# Fitting a nanobody to the helical surface of a YlbF family regulator

The chemical problem at this site is that oily and charged groups lie side by side. The target, a YlbF family regulator from Lachnospiraceae, presents helices on which leucines and aromatic rings sit among arginines, acids and amides. A binder has to cover the nonpolar patches while leaving the polar groups with partners or access to water.

The binder here is a 118-residue nanobody. All structures and binding effects below come from computation, with nothing measured.

Target sequence: MVEGHMYRVAMDFIRGIKGSEEFREYKAGLERIQEEPDLYDKVNEFRKKNYMLQNAEDSEDYIERLEELDREFEDVRAIPMVDDFLAAELGFCRMMQEINQLVWEEIDFQ

Starting nanobody: QVQLQESGGGLVQPGGSLRLSCAASGFTISQFVMSWVRQAPGEGREWVSSINNFRSQQYYADSVKGRFTIARDNVKNTLYLLMDSLKSDDTAVYYCARERGENDYDSWGQGTQVTVSS

A model of the two together, with the target as the first chain:
Amino acid sequence: MVEGHMYRVAMDFIRGIKGSEEFREYKAGLERIQEEPDLYDKVNEFRKKNYMLQNAEDSEDYIERLEELDREFEDVRAIPMVDDFLAAELGFCRMMQEINQLVWEEIDFQ
Amino acid sequence: QVQLQESGGGLVQPGGSLRLSCAASGFTISQFVMSWVRQAPGEGREWVSSINNFRSQQYYADSVKGRFTIARDNVKNTLYLLMDSLKSDDTAVYYCARERGENDYDSWGQGTQVTVSS
Repeated sequence: MVEGHMYRVAMDFIRGIKGSEEFREYKAGLERIQEEPDLYDKVNEFRKKNYMLQNAEDSEDYIERLEELDREFEDVRAIPMVDDFLAAELGFCRMMQEINQLVWEEIDFQ
Repeated sequence: QVQLQESGGGLVQPGGSLRLSCAASGFTISQFVMSWVRQAPGEGREWVSSINNFRSQQYYADSVKGRFTIARDNVKNTLYLLMDSLKSDDTAVYYCARERGENDYDSWGQGTQVTVSS
């Protein structure tokens, strides 16, 4: 169980992340898509199928299935609102990766 | 030691296909945003595609959308770029890269040449 001091530090860290431009742009993009229920359902379907396929073990035709998935959702990804959301998501992922690398470097875990 | 080794490049005609591979060692590729970057003769480096380290979401430059597919095999610790409908403008050296941030790569390989010519 995380004790009181480290819990407070963790919540401040999380608050900082949520205050970032990268997180705000990601959330704004997601909220715009959520206002379009049919589009939101399609984006979620794509993301779920993609995640499951990308993390599937022991698939003989893995590469072919990925190509088929990309083709199936090409039109959805071309929608400007979705394209903008995906760009914002990548930006947020990059920020989180930089933070993770900084943690490892500054802790000097040797 | 972090190492990335690209392969699969070659000479193809317009409309042809190639599959690039990038064998990674010294780190787990699923823990990083991984990218393909290309450099045409006399040009700067151009980001082509990324796959993120969260939900394995793929991202593509406008110039390659619908023609290229980025893929990752976590068991083999290998990144792929599946290229279809190749054009002369795709001629470049293609690099597999580990991202540190946007347009900031802390590791990449020697690259593999792709030449699209009739």

Numbering runs sequentially along each chain and follows no antibody scheme. Each variant is compared with the parent sequence, meaning the best design up to that point, and every mutation is in the binder.

## Variant 1: R100→K

R100 in CDR3 only grazes target R94, Q97, E98 and Q101. Assuming the binder acquires R100→K, the complex is predicted to be about as stable as before. Lysine brushes the same four residues and keeps the positive charge, so the target probably sees little difference. The parent sequence keeps R100.

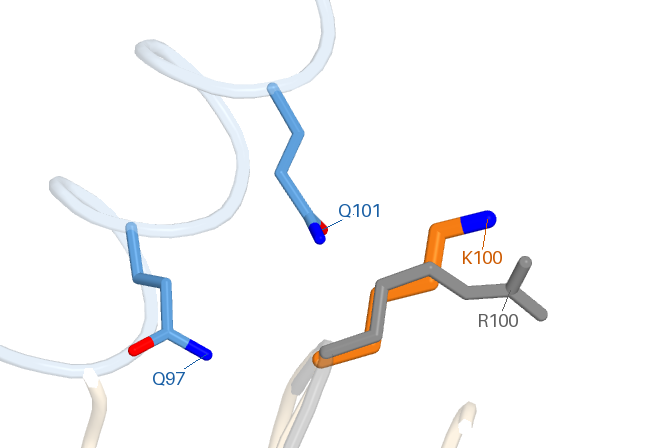
R100→K near target Q97 and Q101, with the old side chain in gray, the new one in orange and target residues in blue. Dashes in these pictures mark polar contacts in a single prediction; the text goes by what most predictions agree on, which may be fewer bonds.

## Variant 2: V33→E

V33 in CDR1 makes a backbone hydrogen bond to target Q97. With the parent sequence as the baseline, V33→E lowers predicted affinity. The variant cannot be placed reliably on the target, so there are no new contacts to interpret. One possibility is that a carboxylate costs too much to desolvate here. Valine stays.

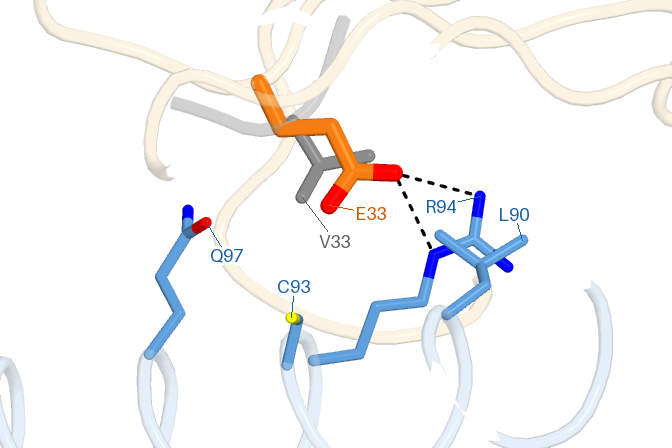
V33→E with target L90, C93, R94 and Q97.

## Variant 3: Q58→A

Q58 in CDR2 hydrogen-bonds to target N50. Relative to the parent sequence, Q58→A makes the modelled interaction weaker. No trustworthy binding geometry emerges, but alanine has no side-chain amide, so losing that hydrogen bond is a plausible cause. Glutamine is retained.

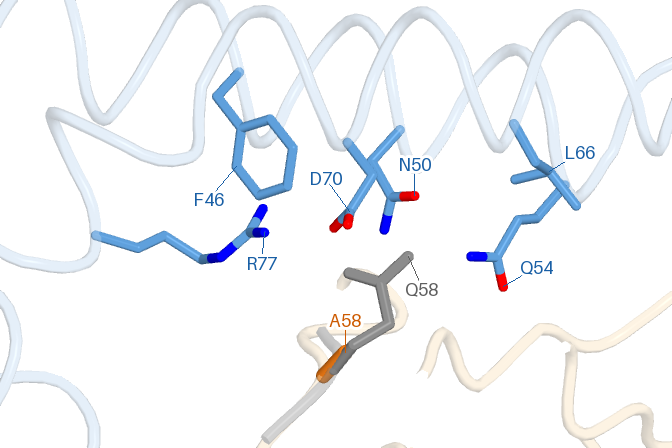
Q58→A among target F46, N50, Q54 and D70.

## Variant 4: V33→I

This mutation adds one carbon to V33, the CDR1 residue whose backbone bonds to target Q97. Given V33→I, the binder is predicted to bind the target better.

Isoleucine keeps the hydrogen bond and rests against target C93, R94 and Q97. Elsewhere, binder Y59 gains packing with target E89 and binder R100 gains a backbone bond to Q97, while binder F32 loses its packing on Q97. The extra carbon probably fills space that valine leaves open. V33→I is carried forward.

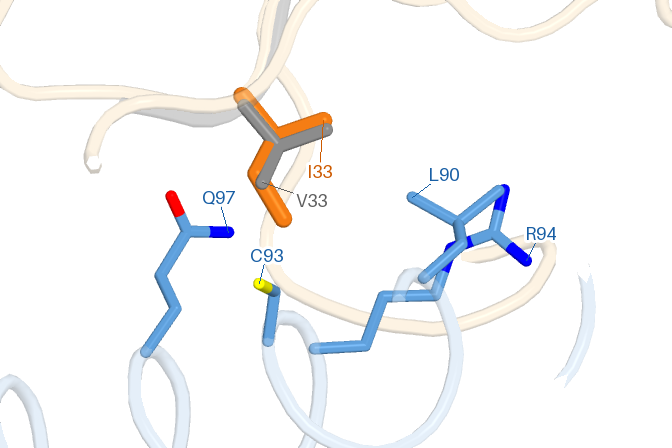
V33→I with target L90, C93, R94 and Q97.

## Variant 5: Q57→F

In the current parent sequence, Q57 of CDR2 hydrogen-bonds to target R47 and lies against L86. Assuming the binder acquires Q57→F, the complex is expected to be less stable.

The ring contacts target V43, F46, R47 and L86, and binder S50 and R55 also gain contacts. However, the hydrogen bond to R47 disappears, as do the backbone bonds from binder S56 to target N50 and from binder R100 to target Q97. The added packing apparently fails to repay these polar losses, and Q57 stays.

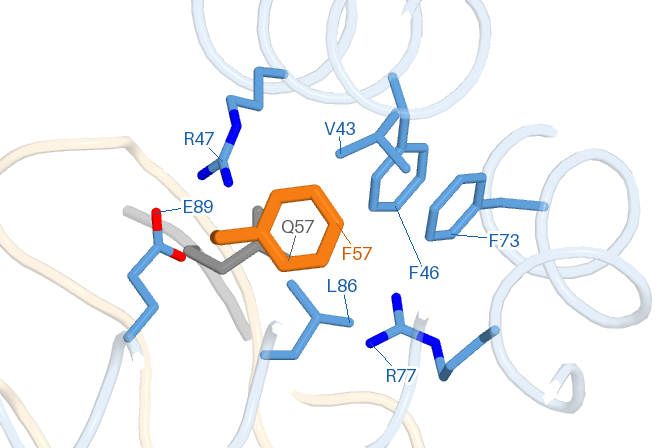
Q57→F beside target V43, F46, R47 and L86.

## Variant 6: R100→K

With I33 in place, binder R100 makes a backbone bond to target Q97, leans on Q101 and forms a salt bridge with E105. Against this baseline, R100→K keeps predicted affinity about level. Of those contacts, lysine retains only the backbone bond, which suggests that the arginine side chain contributes little net energy. The parent sequence is unchanged.

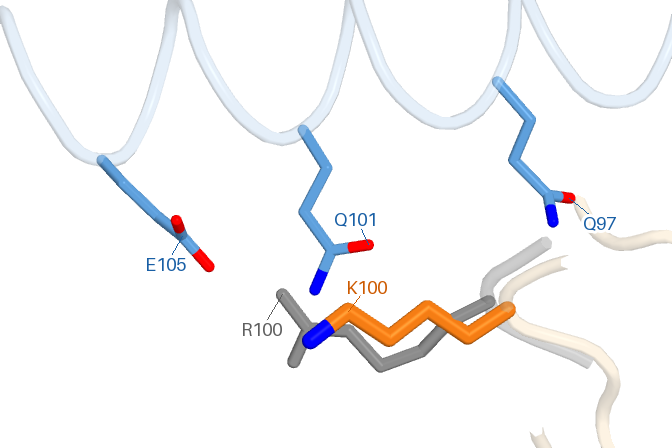
R100→K near target Q97, Q101 and E105.

## Variant 7: G101→Y

G101 in CDR3 has only glancing contact with target R94, Q97 and E98. Relative to the parent sequence, G101→Y makes the computed interaction weaker.

Tyrosine packs against target E98, and binder E102 gains a salt bridge with target R94, so the contacts do not explain the drop. The loop may need a backbone shape that glycine adopts more easily. G101 is kept.

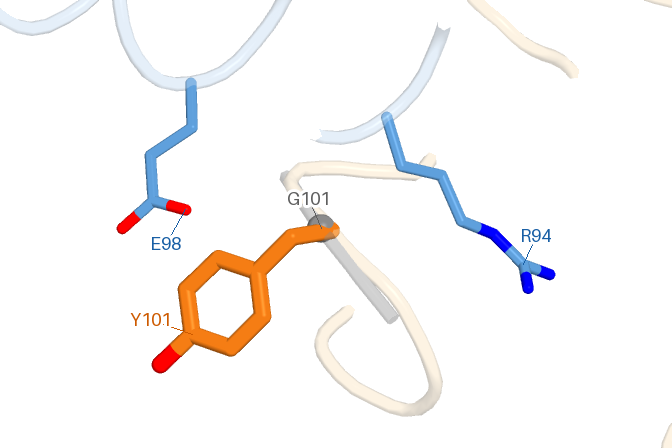
G101→Y next to target R94 and E98.

## Variant 8: Q57→W

Here an indole replaces the CDR2 glutamine that bonds to target R47 and touches L86. If the binder is given Q57→W, it is predicted to bind worse.

Like phenylalanine, tryptophan reaches target V43, F46, R47 and L86 but gives up the hydrogen bond to R47. Binder F54 and R55 gain packing, while binder Y59 loses packing on target E89 and binder T69 loses its bond to target D70. Both aromatic results suggest that a slim, polar side chain suits this spot, and glutamine remains.

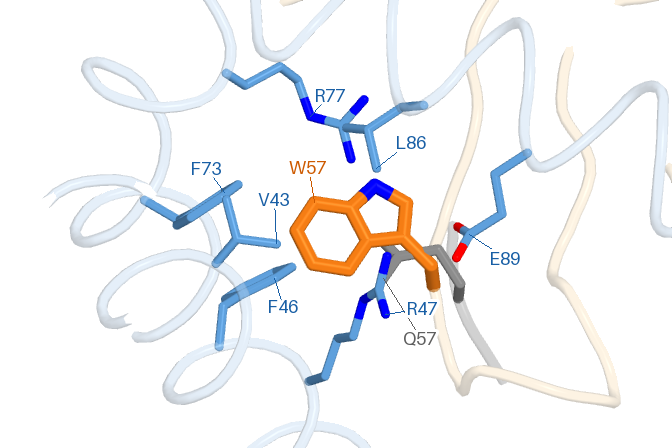
Q57→W beside target V43, F46, R47 and L86.

## Variant 9: Y59→R

Y59 in CDR2 lies across target L86, E89 and L90 and hydrogen-bonds to E89. With Y59→R, the complex is predicted to be far less stable. The bound arrangement is too uncertain to read. Arginine could in principle pair with target E89, but a flexible, charged chain is probably a poor cover for two leucines. The mutation is dropped.

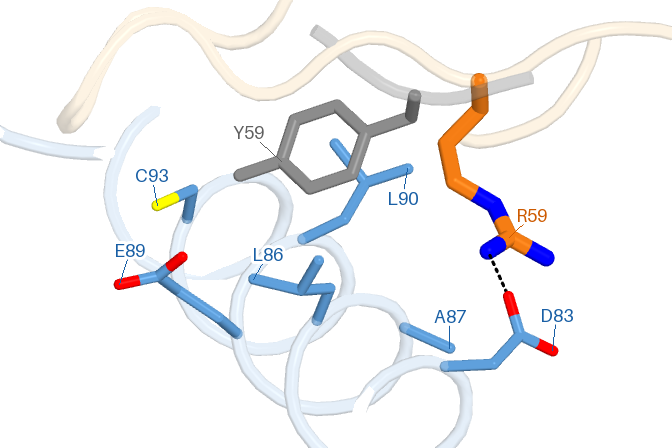
Y59→R with target D83, L86, E89 and L90.

## Variant 10: Y59→D

The same tyrosine, spanning target L86, E89 and L90, now becomes a short acid. Taking the parent sequence as the baseline, Y59→D lowers predicted affinity sharply. Again there is no dependable model of the complex. Aspartate would offer little nonpolar surface and could repel target E89, although large losses with both charges point more toward the missing tyrosine itself. Y59 stays.

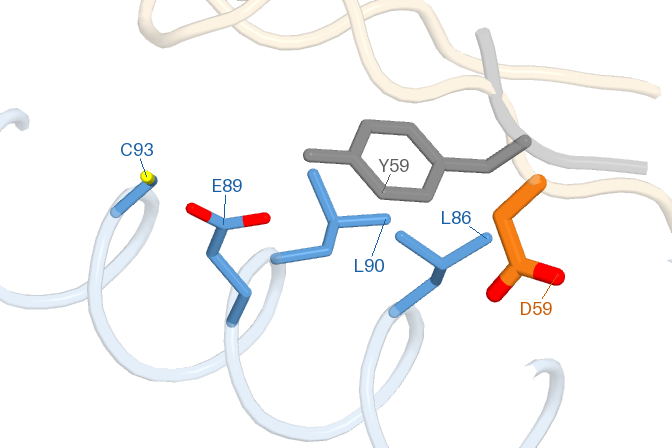
Y59→D with target L86, E89, L90 and C93.

## Variant 11: R100→L

This mutation removes the charge from R100 in CDR3, which pairs with target E105, touches Q101 and bonds through its backbone to Q97. Relative to the parent sequence, R100→L leaves the modelled interaction about as strong as before.

Leucine still touches target Q101 and forms a backbone-to-backbone bond with E98, while binder I33 and E99 lose contacts with target Q97. Since arginine, lysine and leucine fare alike, the salt bridge looks dispensable. R100 remains in the parent sequence.

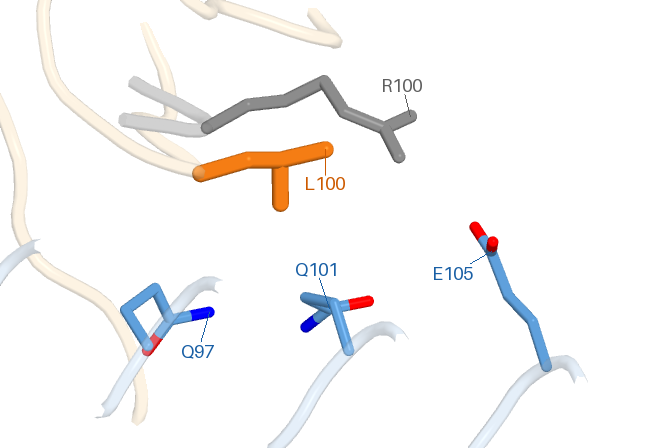
R100→L near target Q97, Q101 and E105.

## Variant 12: I33→Y

I33 in CDR1 nestles against target C93, R94 and Q97, with a backbone bond to Q97. Given I33→Y, the binder is expected to bind worse.

Tyrosine touches target C93 and Q97 and hydrogen-bonds to the C93 backbone, but the R94 packing and the Q97 bond are gone. Binder N52 and E99 also lose packing, on target C93 and R94 respectively. The ring is probably too large for a space that fits isoleucine, which is retained.

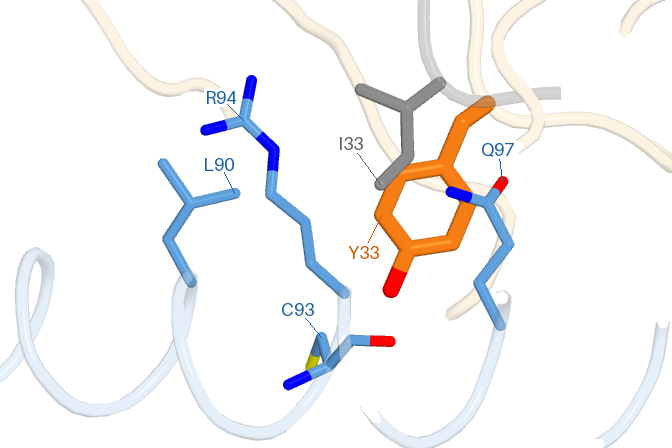
I33→Y with target L90, C93, R94 and Q97.

## Variant 13: E102→L

E102 in CDR3 rests against target R94 without forming a salt bridge. Assuming the binder acquires E102→L, the complex is predicted to be more stable.

Leucine keeps the contact with target R94 and adds M95. Binder R100 gains a backbone-to-backbone bond with target E98, while binder I33 and E99 lose contacts with Q97. The likely benefit is that a hydrocarbon side chain can settle against methionine without the cost of desolvating a charge. E102→L joins the parent sequence.

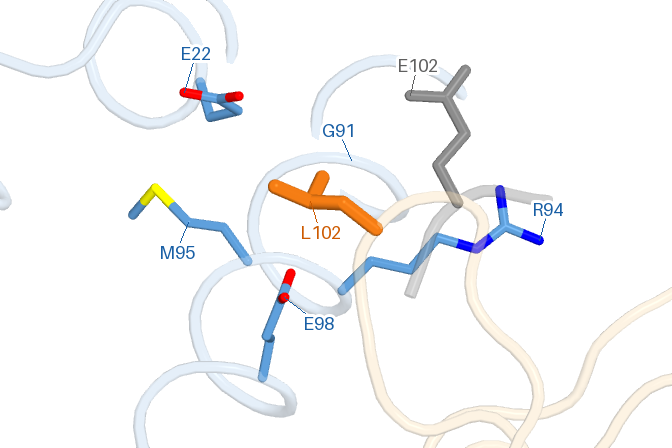
E102→L among target E22, G91, R94, M95 and E98.

## Variant 14: E99→W

E99 in CDR3 both packs against target R94 and forms a salt bridge with it. Compared with the updated parent sequence, E99→W lowers computed affinity.

Tryptophan touches target R94 and Q97, bonds to the R94 backbone and uses its own backbone to bond to Q97. The salt bridge goes, and binder Y60, R100 and L102 each lose a contact. The bulky indole may sit awkwardly in the loop, though the contacts alone do not settle the cause. The mutation is not kept.

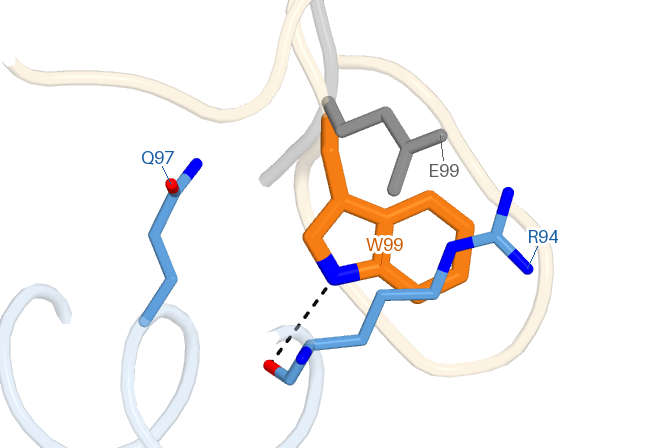
E99→W beside target R94 and Q97.

## Variant 15: Y59→L

Leucine offers a purely nonpolar replacement for the CDR2 tyrosine that covers target L86, E89 and L90 and bonds to E89. Relative to the parent sequence, Y59→L makes the predicted interaction far weaker.

The variant has no well-defined placement on the target. Together with the charged replacements, this suggests that the site needs the flat ring, its hydroxyl or both, and that hydrophobicity alone is insufficient. Tyrosine is retained.

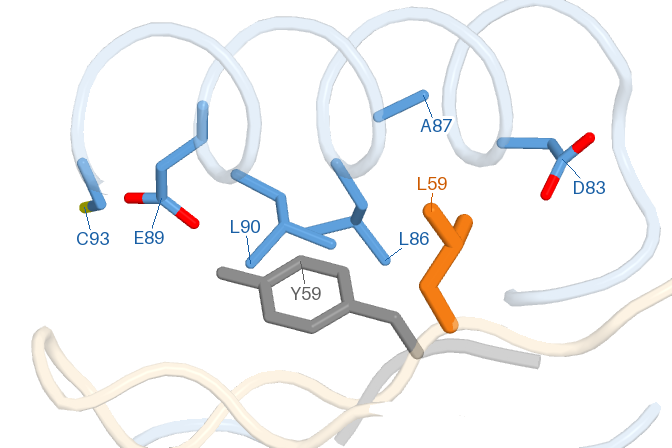
Y59→L with target D83, L86, E89 and L90.

## Variant 16: E99→P

Proline now replaces E99, the CDR3 acid that lies against target R94 and pairs with its charge. If the binder is given E99→P, it is predicted to bind better.

Proline touches target R94 and makes a backbone bond to Q97. Binder F32 gains packing on target Q97 and Q101, and binder I33 recovers its bond to Q97, while binder N53, R100 and L102 each give up a contact.

Tryptophan and proline both remove the salt bridge, so that loss cannot explain their opposite outcomes. A compact, rigid residue probably holds CDR3 in a shape that also lets CDR1 approach. E99→P is carried forward.

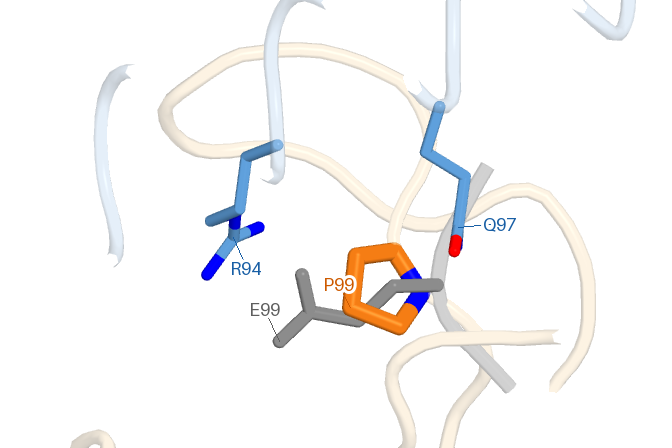
E99→P beside target R94 and Q97.

## Variant 17: I51→P

I51 in CDR2 sits against target Q54. Once the binder acquires I51→P, the complex is expected to be far less stable.

Proline makes no consistent target contact. Binder S50 loses its packing on target L90, and binder F32 on Q97 and Q101, although binder R55 and S56 gain contacts. This position normally lies in a β-strand, which proline may distort because it lacks a backbone NH. Isoleucine stays.

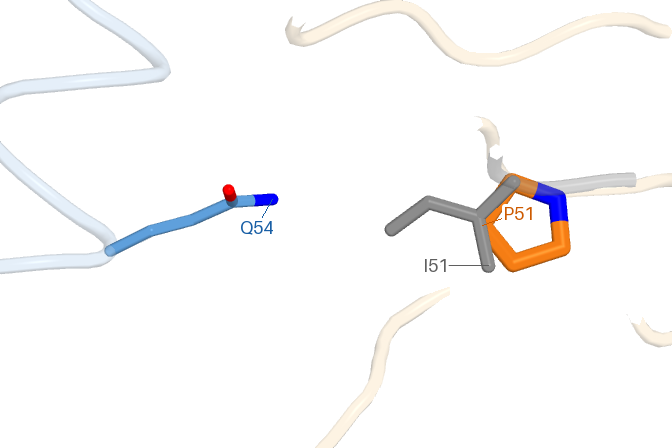
I51→P next to target Q54.

## Variant 18: N103→E

N103 in CDR3 just skims target R94. With the parent sequence as the baseline, N103→E leaves predicted affinity essentially unchanged. Glutamate is equally peripheral and forms no salt bridge, so a merely nearby opposite charge seems to add little. N103 is kept.

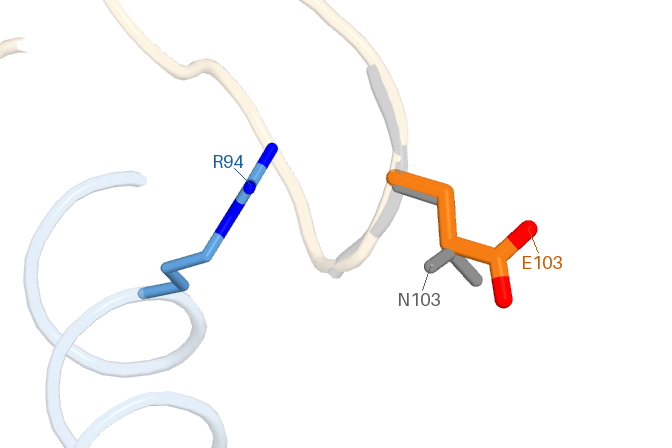
N103→E near target R94.

## Variant 19: Y105→H

Y105 in CDR3 lies against target R94 and hydrogen-bonds to it. Relative to the parent sequence, Y105→H makes the modelled interaction far weaker.

Histidine hardly reaches target R94. Binder I51 and I70 lose contacts with target Q54 and binder R100 loses packing on E98, while binder Y80 gains packing on target I63. The shorter ring probably cannot provide tyrosine's combination of surface and reach, and the distant changes suggest that the whole binder shifts. Y105 stays.

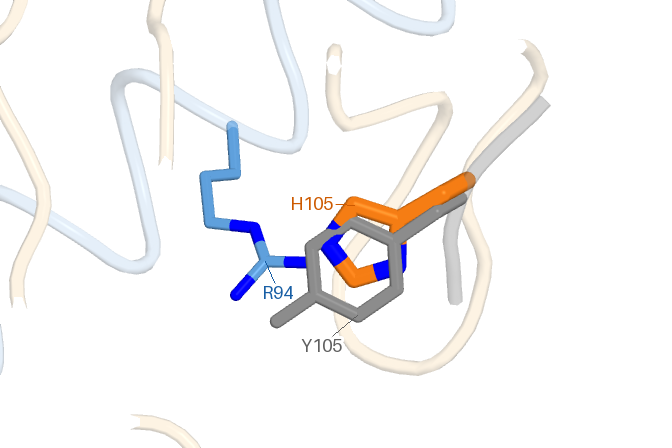
Y105→H beside target R94.

## The resulting design: V33→I/E99→P/E102→L

The best design of the series carries V33→I/E99→P/E102→L. It is predicted to bind far better than the starting nanobody, and its interface is modelled with confidence.

Final sequence: QVQLQESGGGLVQPGGSLRLSCAASGFTISQFIMSWVRQAPGEGREWVSSINNFRSQQYYADSVKGRFTIARDNVKNTLYLLMDSLKSDDTAVYYCARPRGLNDYDSWGQGTQVTVSS

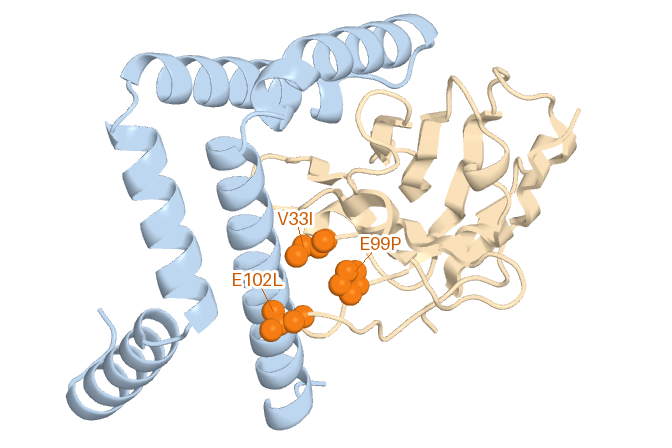
The whole final complex, with the target in pale blue, the binder in pale orange and the side chains of V33→I/E99→P/E102→L as orange spheres.

## What this target wants from a binder

The predictions favor close, well-sized packing along the target helix that runs through L86, R94 and Q101. Two binder tyrosines appear central: Y59 on target L86, E89 and L90, and Y105 on target R94. Around them, the preferred binder residues are a medium, branched hydrophobe at 33 (isoleucine), a compact proline at 99 and a leucine at 102, facing target M95.

Toward target R47 and N50, the models favor hydrogen-bonding amides at binder Q57 and Q58. The framework also meets the target, including salt bridges from binder K65 to target D83 and from binder K76 to target D58, but no variant tests their value. Binder positions 100 and 103 tolerate the substitutions tried.

The predictions argue against replacing either tyrosine, placing an acid at 33, trimming Q58 to alanine or putting proline at 51. They also disfavor the aromatic rings tried at 33, 57, 99 and 101, even where those rings touch more of the target.